Substitutions in an antibody Fv directed at ribosomal protein uS19

A helical phenylalanine, surrounded by heavy-chain side chains, was the most distinctive residue of the site on the target, small ribosomal subunit protein uS19 from Rhodopirellula baltica. All structures, and all judgements of stronger, weaker or unchanged binding, were computed rather than measured.

Target sequence: MSRSSKKGPFVDPKVFFKVQKAAETGSKEPIKTWARSCTIVPEFVNVTFMVHNGRQHIKVLVTEDMVGHKLGEFAPTRTFKGHGGKGKR

Starting Fv: VH: EVQLVQSGAEVKKPGESLKISCKGSGYTSTRAVTGWVRQMPGKGLEWMGLIIILFSYTEYSPSFQGQVTISADKSITTAYLQWSSLKASDTAMYYCARIQYDRSVFVGSWGQGTLVTVSS VL: DIVMTQTPLSSPVTLGQPASISCRSSQSLLSDEGVQVLSWLQQRPGQPPRLLIYEASTRYSGVPDRFSGSGAGTDFTLKISRVEAEDVGVYYCMQDLGRPRTFGGGTKVEIK

Modelled complex:
Amino acid sequence: MSRSSKKGPFVDPKVFFKVQKAAETGSKEPIKTWARSCTIVPEFVNVTFMVHNGRQHIKVLVTEDMVGHKLGEFAPTRTFKGHGGKGKR
Amino acid sequence: EVQLVQSGAEVKKPGESLKISCKGSGYTSTRAVTGWVRQMPGKGLEWMGLIIILFSYTEYSPSFQGQVTISADKSITTAYLQWSSLKASDTAMYYCARIQYDRSVFVGSWGQGTLVTVSS
Amino acid sequence: DIVMTQTPLSSPVTLGQPASISCRSSQSLLSDEGVQVLSWLQQRPGQPPRLLIYEASTRYSGVPDRFSGSGAGTDFTLKISRVEAEDVGVYYCMQDLGRPRTFGGGTKVEIK
Repeated sequence: MSRSSKKGPFVDPKVFFKVQKAAETGSKEPIKTWARSCTIVPEFVNVTFMVHNGRQHIKVLVTEDMVGHKLGEFAPTRTFKGHGGKGKR
Repeated sequence: EVQLVQSGAEVKKPGESLKISCKGSGYTSTRAVTGWVRQMPGKGLEWMGLIIILFSYTEYSPSFQGQVTISADKSITTAYLQWSSLKASDTAMYYCARIQYDRSVFVGSWGQGTLVTVSS
Repeated sequence: DIVMTQTPLSSPVTLGQPASISCRSSQSLLSDEGVQVLSWLQQRPGQPPRLLIYEASTRYSGVPDRFSGSGAGTDFTLKISRVEAEDVGVYYCMQDLGRPRTFGGGTKVEIK
């Protein structure tokens, strides 16, 4: 796999600014975001996000192992709205 | 005090390369997001793209994708706009601007502009 | 692309009188966080653009209070309560919600 149709991973400027602002103020408050496609960069390690999964915001504490992945990978979409809770008939 | 200082005016011929600069001061490269705007003679403003200087992450407006290169040197908080082969239609004023954040992202401070004239 | 339409194209104004500039967007500029992502810029003759208003109604630092912004969704207004000679120039609206970022075509304010 040596081909890419786009230069580099996506980094959302709004997410970037929210992380920078939290660092400046010393805030530990989780950062609310809808940017599921935003790549996790090393500067996000130890930051807690609230990532929207289509229905609600899911708390995501970023660790080193997550770098290079997308925020949305850790806030899965609810699978099934049917009865039974397990998503089966 | 935040300042964006752009490189001087350029007079070029079609086919020549060019790299113009925008140096920021009053803020650090770790927070620097710089946009580029074109204003053709007698015309309005056109968004070209931006760079998050810390990562050299770029976004381009579709009409400028592949037409210019935006790059940076974070050690001096400087963004660049570069053409590999200028055209007469590249004649314009080029502004850089600092992208800022309050509750949303917005374009705040502006550089003084760099006039690029491309003629044979 | 989000199309930004400004009216009027030109606004000749008597010194000391109010001016009003309209900007209409092809899509709502309301963000998921409840912010109207619309800015107003001023470009005086021979000068770079200067931010006046961001987030539809927030004045940028150093901007006189005779400038005010209002509106929501797709319809926005910049008002100058009492036009001064230094207010001559072209005014642009700009949206930062969609990609690419787009500007209105401009409104020239001039003293008649």

Numbering is sequential along each chain; binder residues are marked heavy or light, and unmarked residues belong to the target. At the start, heavy V33, I99, Y101 and V105 enclosed the phenylalanine, target F17, while heavy CDR2 covered F10, V11, P13, F16, V41 and E43. Salt bridges joined heavy R31 to E24 and light E33 to K18. Each design was made from the best so far, the incumbent, and compared with it.

1. Heavy R31V, heavy V105Q and light E33M together greatly weakened the predicted interaction. They removed the charges that had paired with E24 and K18 and put a polar amide where valine had met K14 and F17. The complex could not be modelled reliably, and this design did not separate the three effects.

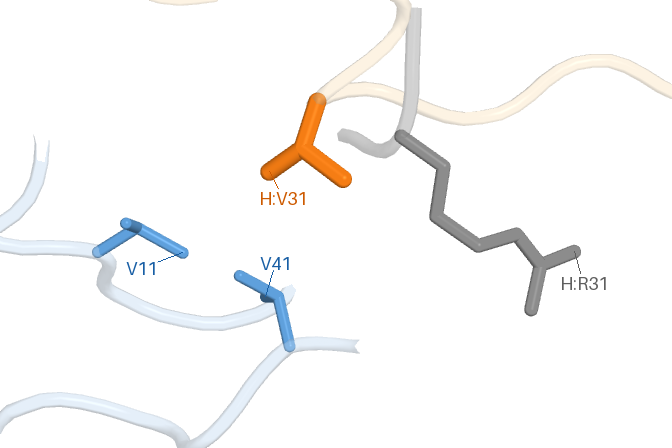
Heavy R31V near target V11 and V41, with the old binder laid onto the new pose, the old side chain gray, the new orange and target residues blue. Each close-up shows one of several predicted models, with close polar atoms joined by dashes; only those that persist from model to model count as bonds in the text.

2. The predicted affinity of the variant with heavy V33S, heavy Q100L and light R99V came out far behind the incumbent's. Heavy V33 had rested against F16 and F17, heavy Q100 had grazed F17, and light R99 had lain against F10. No dependable pose emerged, but poorer coverage of these aromatic rings was a plausible cause.

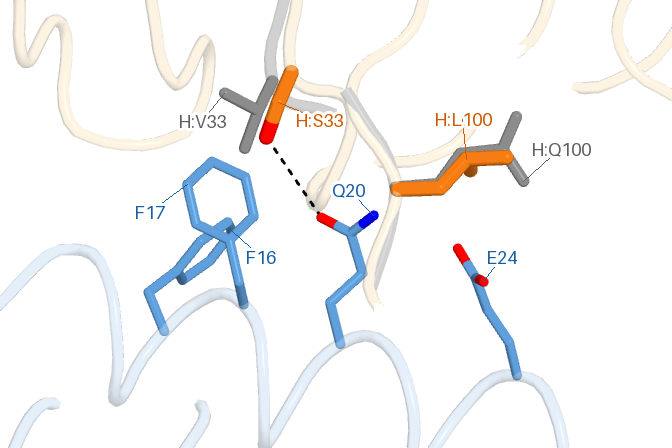
Heavy V33S and Q100L with target F16, F17, Q20 and E24, the old binder overlaid on the new pose.

3. Heavy F55L, heavy D102S and light D32G, considered together, made modelled binding much worse. Heavy F55 had spanned V11, F16, V41 and E43, heavy D102 had brushed K21, and light D32 had met W34. Every replacement was smaller and both acids were lost, but the new placement was too uncertain to show which mattered.

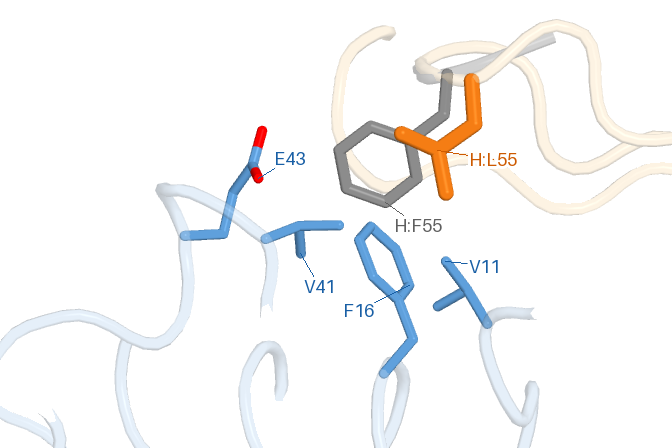
Heavy F55L with target V11, F16, V41 and E43.

4. Light R99K left the predicted interaction about as strong as before and was not retained. Lysine kept the charge but lost arginine's steady contact with F10. The pose shifted, and among other changes a salt bridge from heavy D102 to K21 appeared as that from heavy R31 to E24 disappeared, so gains may have offset losses.

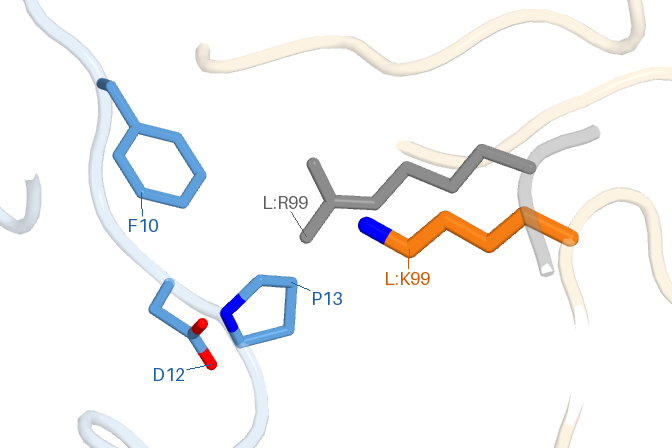
Light R99K with target F10, D12 and P13.

5. Set against the incumbent, heavy L54Y fell behind in computed affinity. Leucine had lain against E43, whereas the tyrosine variant could not be placed with confidence. A larger, rigid ring may have fitted this position poorly.

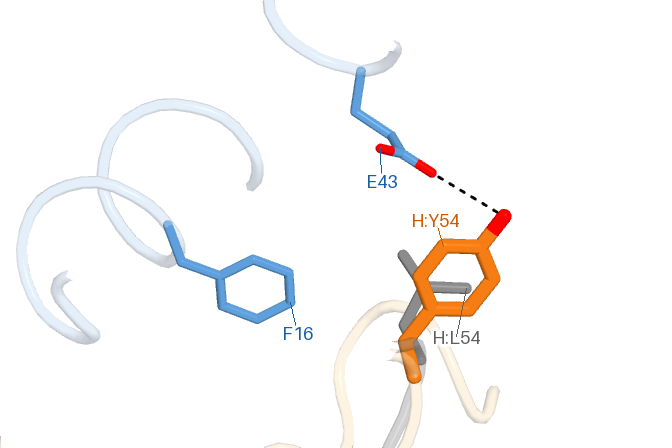
Heavy L54Y with target F16 and E43.

6. The combination of heavy T30R, heavy F55L and light R99K improved predicted binding and became the incumbent. Heavy R30 skimmed F16 and Q20, as threonine had. Heavy L55 retained only F16 from the phenylalanine's broader footprint, while heavy L54 also settled against F16. Light K99 scarcely reached F10, and heavy I52 lost V11. These contacts did not readily explain the gain, and no single substitution could be credited.

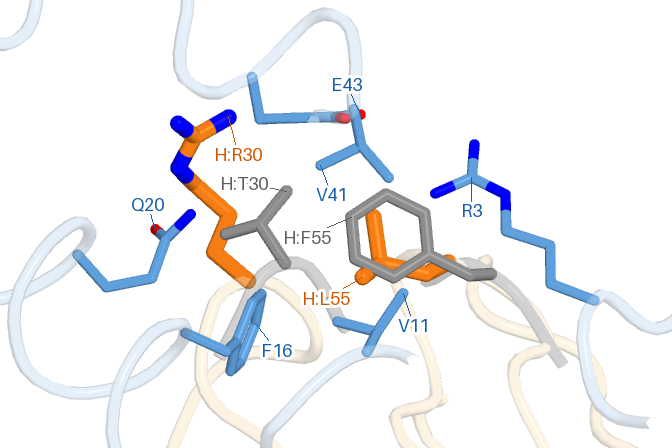
Heavy F55L and T30R with target V11, F16, Q20, V41 and E43.

7. The effect of heavy R30F, R31E and V105F was a large weakening of the predicted interaction, with no trustworthy pose. Heavy R30 had been marginal, but heavy R31 had paired with E24, which a glutamate would be expected to repel. Phenylalanine may also have crowded the space heavy V105 had occupied beside K14 and F17.

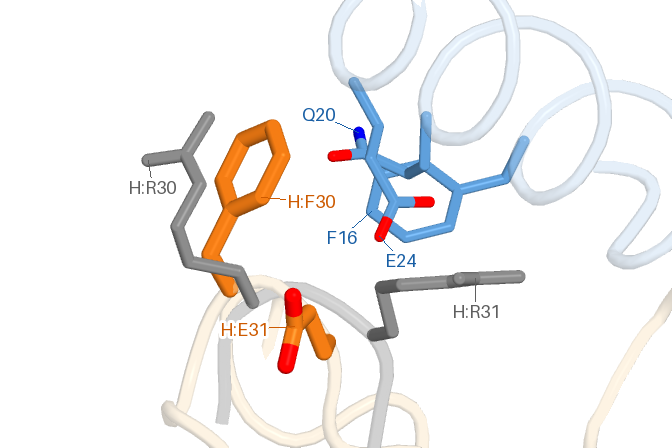
Heavy R31E and R30F with target F16, Q20 and E24.

8. In modelled affinity, the heavy L50T, L54F and Y57F variant trailed the incumbent by a wide margin. Heavy T50 lost a faint contact with P13, and heavy F54 added E43 to F16. Heavy F57 reached P9 but lacked the tyrosine's hydrogen bond to the V11 backbone. The pose shifted, separating heavy V33 from F16, heavy I99 from F17 and heavy Y101 from K18, losses that the new contacts apparently did not repay.

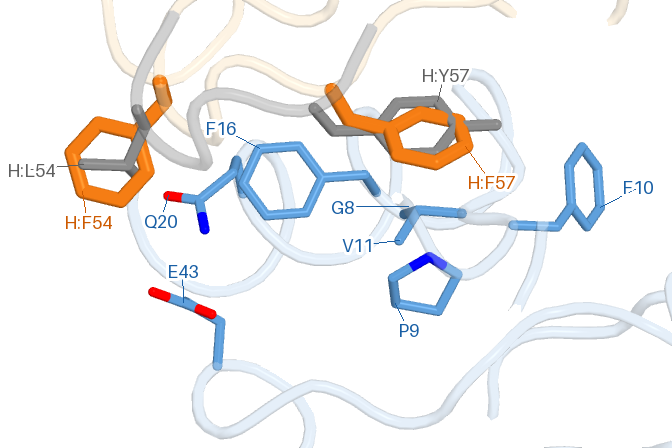
Heavy Y57F and L54F with target P9, F10, V11, F16 and E43.

9. Heavy I99L, taken alone, improved computed binding and was carried forward. Both isomers contacted F17, but with leucine present, heavy L50 engaged P13, heavy L55 reached V41 and heavy Y101 met K21. Moving the branch one carbon away from the backbone preserved size and hydrophobicity, and may have let the surrounding loops sit more closely on the target.

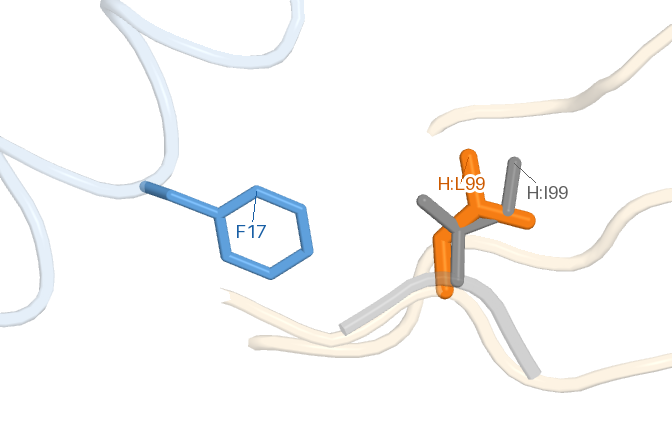
Heavy I99L with target F17.

10. Heavy E59D, L99F and D102E sharply weakened the modelled interaction. The shortened heavy D59 lost glancing contacts with F10, V11 and P13, and the lengthened heavy E102 lost one with K21. Heavy F99 still met F17. Its ring may have been too bulky, but the small changes in contact left so large a decline mostly unexplained.

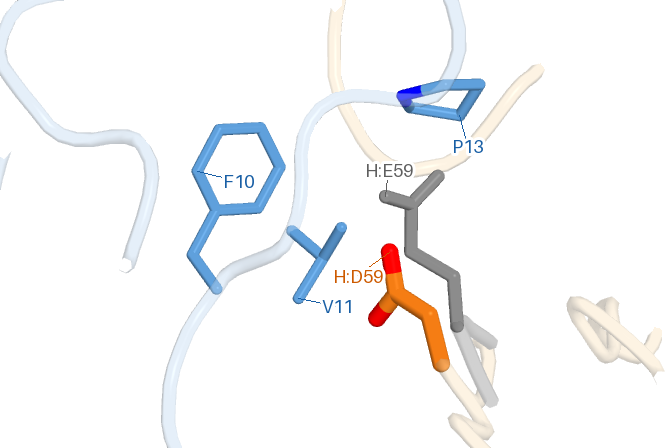
Heavy E59D with target F10, V11 and P13.

11. The expected affinity of the light E33M variant came out far below the incumbent's, and its pose was unresolved. The glutamate had formed salt bridges with K14 and K18 while leaning on W34. Methionine offered similar reach without charge, suggesting that pairing with the lysines was this position's main contribution.

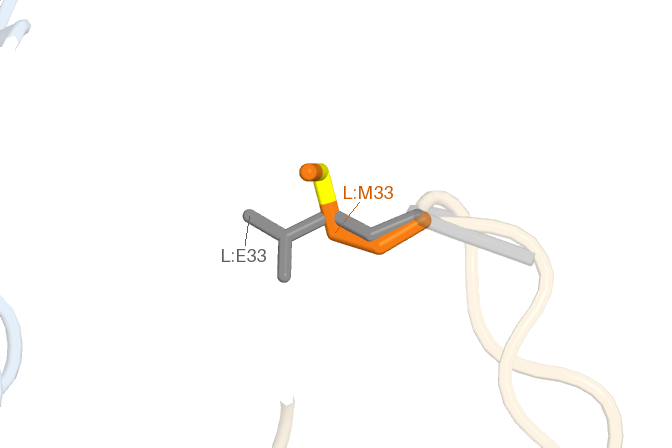
Light E33M, with the old binder laid onto the new pose and no target residue near enough to draw.

12. With heavy L54H, heavy Y57D and light D32E, predicted binding became much worse. Heavy H54 exchanged F16 for a hydrogen bond to E43, and heavy L55 lost V41 and E43. Heavy D57 kept F10, V11 and the backbone hydrogen bond, while light E32 stayed against W34. Polar side chains probably covered the hydrophobic patch less well, even where contacts survived.

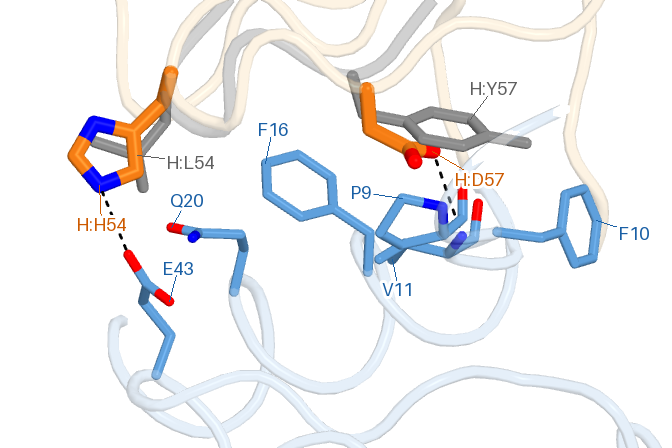
Heavy Y57D and L54H with target F10, V11, F16 and E43.

13. Light S31D and K99R strengthened the predicted interaction, and both entered the incumbent. Where serine had made no lasting contact, light D31 formed a salt bridge with K14, adding an acid beside the target's lysines. The restored light R99 lay against F10, whose ring suits a flat guanidinium group. Heavy-chain contacts also rearranged around V11, P13 and K21. Either substitution, or both, could have supplied the gain.

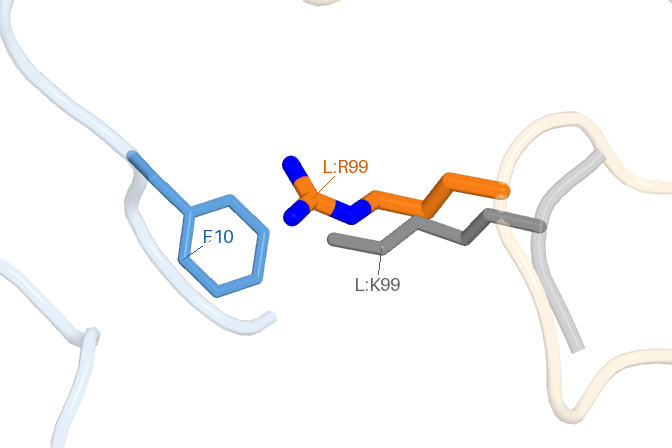
Light K99R with target F10.

14. Compared with the incumbent, the heavy L55F, Y57W and Y101W variant fell far behind in computed affinity. Heavy F55 touched the same residues as leucine. Heavy W57 gained P9 but lost the hydrogen bond to the V11 backbone, heavy W101 traded K14 for K21, and heavy L99 parted from F17. The larger rings may together have prevented a close fit.

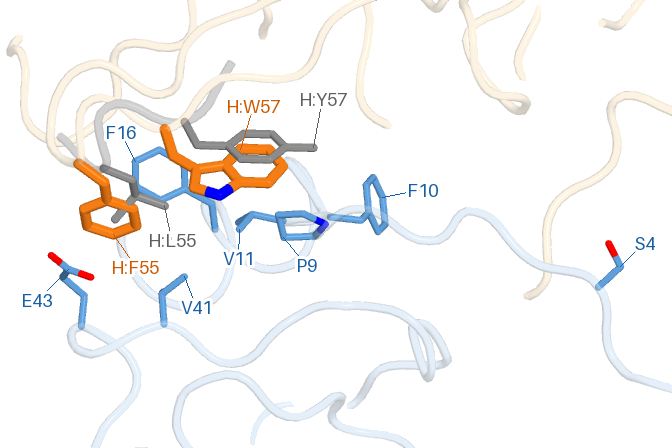
Heavy L55F and Y57W with target P9, F10, V11, F16, V41 and E43.

15. Heavy Q100E left modelled binding essentially unchanged, and the incumbent stood. Amide and acid alike only brushed F17, consistent with a peripheral side chain whose charge mattered little.

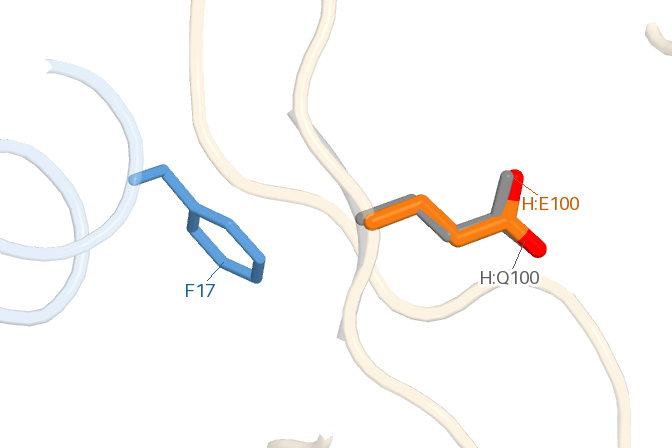
Heavy Q100E with target F17.

16. Heavy V33Y greatly weakened the computed interaction. Tyrosine kept valine's contacts with F16 and F17, added P13, and hydrogen-bonded to Q20 and the F17 backbone. Elsewhere, although heavy Y101 gained K21, heavy I52 lost V11, heavy L55 lost V41 and heavy V105 lost P13. The bulky ring seemed to make its own contacts at its neighbours' expense.

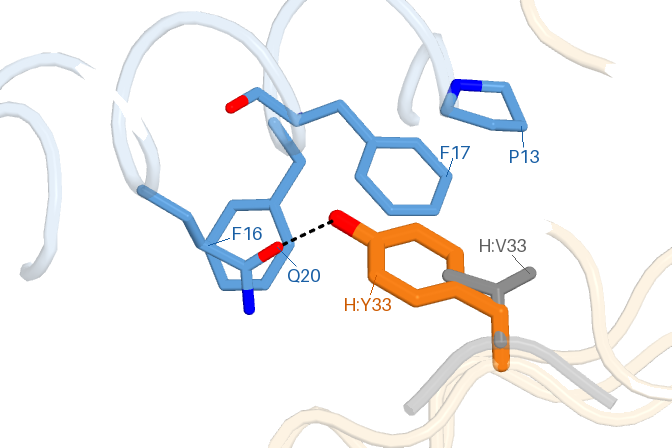
Heavy V33Y with target P13, F16, F17 and Q20.

17. The predicted affinity of the variant bearing heavy R30K, heavy L50Y and light E33Q came out behind the incumbent's. Heavy K30 stayed at the fringe of F16 and Q20, and heavy Y50 made fuller contact with P13. Light Q33 kept W34 but replaced the salt bridges to K14 and K18 with hydrogen bonds. Loss of charge was a likely cause, in keeping with light E33M, although it was not isolated here.

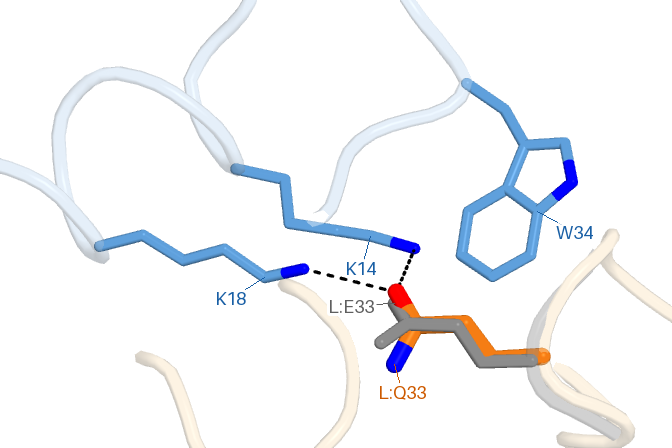
Light E33Q with target K14, K18 and W34.

Design 13 was the best of the series, with predicted binding far better than that of the start. It carried heavy T30R, F55L and I99L and light S31D, light position 99 having returned to arginine.

Its sequence: VH: EVQLVQSGAEVKKPGESLKISCKGSGYTSRRAVTGWVRQMPGKGLEWMGLIIILLSYTEYSPSFQGQVTISADKSITTAYLQWSSLKASDTAMYYCARLQYDRSVFVGSWGQGTLVTVSS VL: DIVMTQTPLSSPVTLGQPASISCRSSQSLLDDEGVQVLSWLQQRPGQPPRLLIYEASTRYSGVPDRFSGSGAGTDFTLKISRVEAEDVGVYYCMQDLGRPRTFGGGTKVEIK

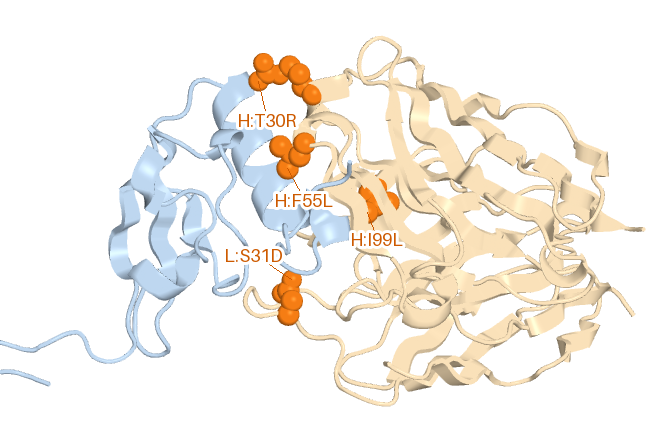
The whole final complex, with the target pale blue, the binder pale orange and side chains that differ from the start as orange spheres.

The predictions favored a hydrophobic centre of moderate bulk against target F16 and F17: valine at heavy 33 and 105 and leucine at heavy 54, 55 and 99, flanked by heavy I52 and Y101. Single substitutions supported the choices at heavy 33, 54 and 99, while the others were less directly established. Along the adjoining target loop, the preferred design placed heavy Y57 against F10 and the V11 backbone, with light R99 also at F10.

Around this centre, the predictions favored complementary charge. An acidic stretch of light D31, D32 and E33 faced target K14, K18 and W34, with the clearest evidence for light E33, and heavy R31 paired with E24. They disfavored neutralizing light 33 and placing tyrosine at heavy 33 or 54, as well as combinations that made the centre bulkier or more polar. Extra contacts at one position did not ensure better predicted binding when neighbouring residues lost theirs.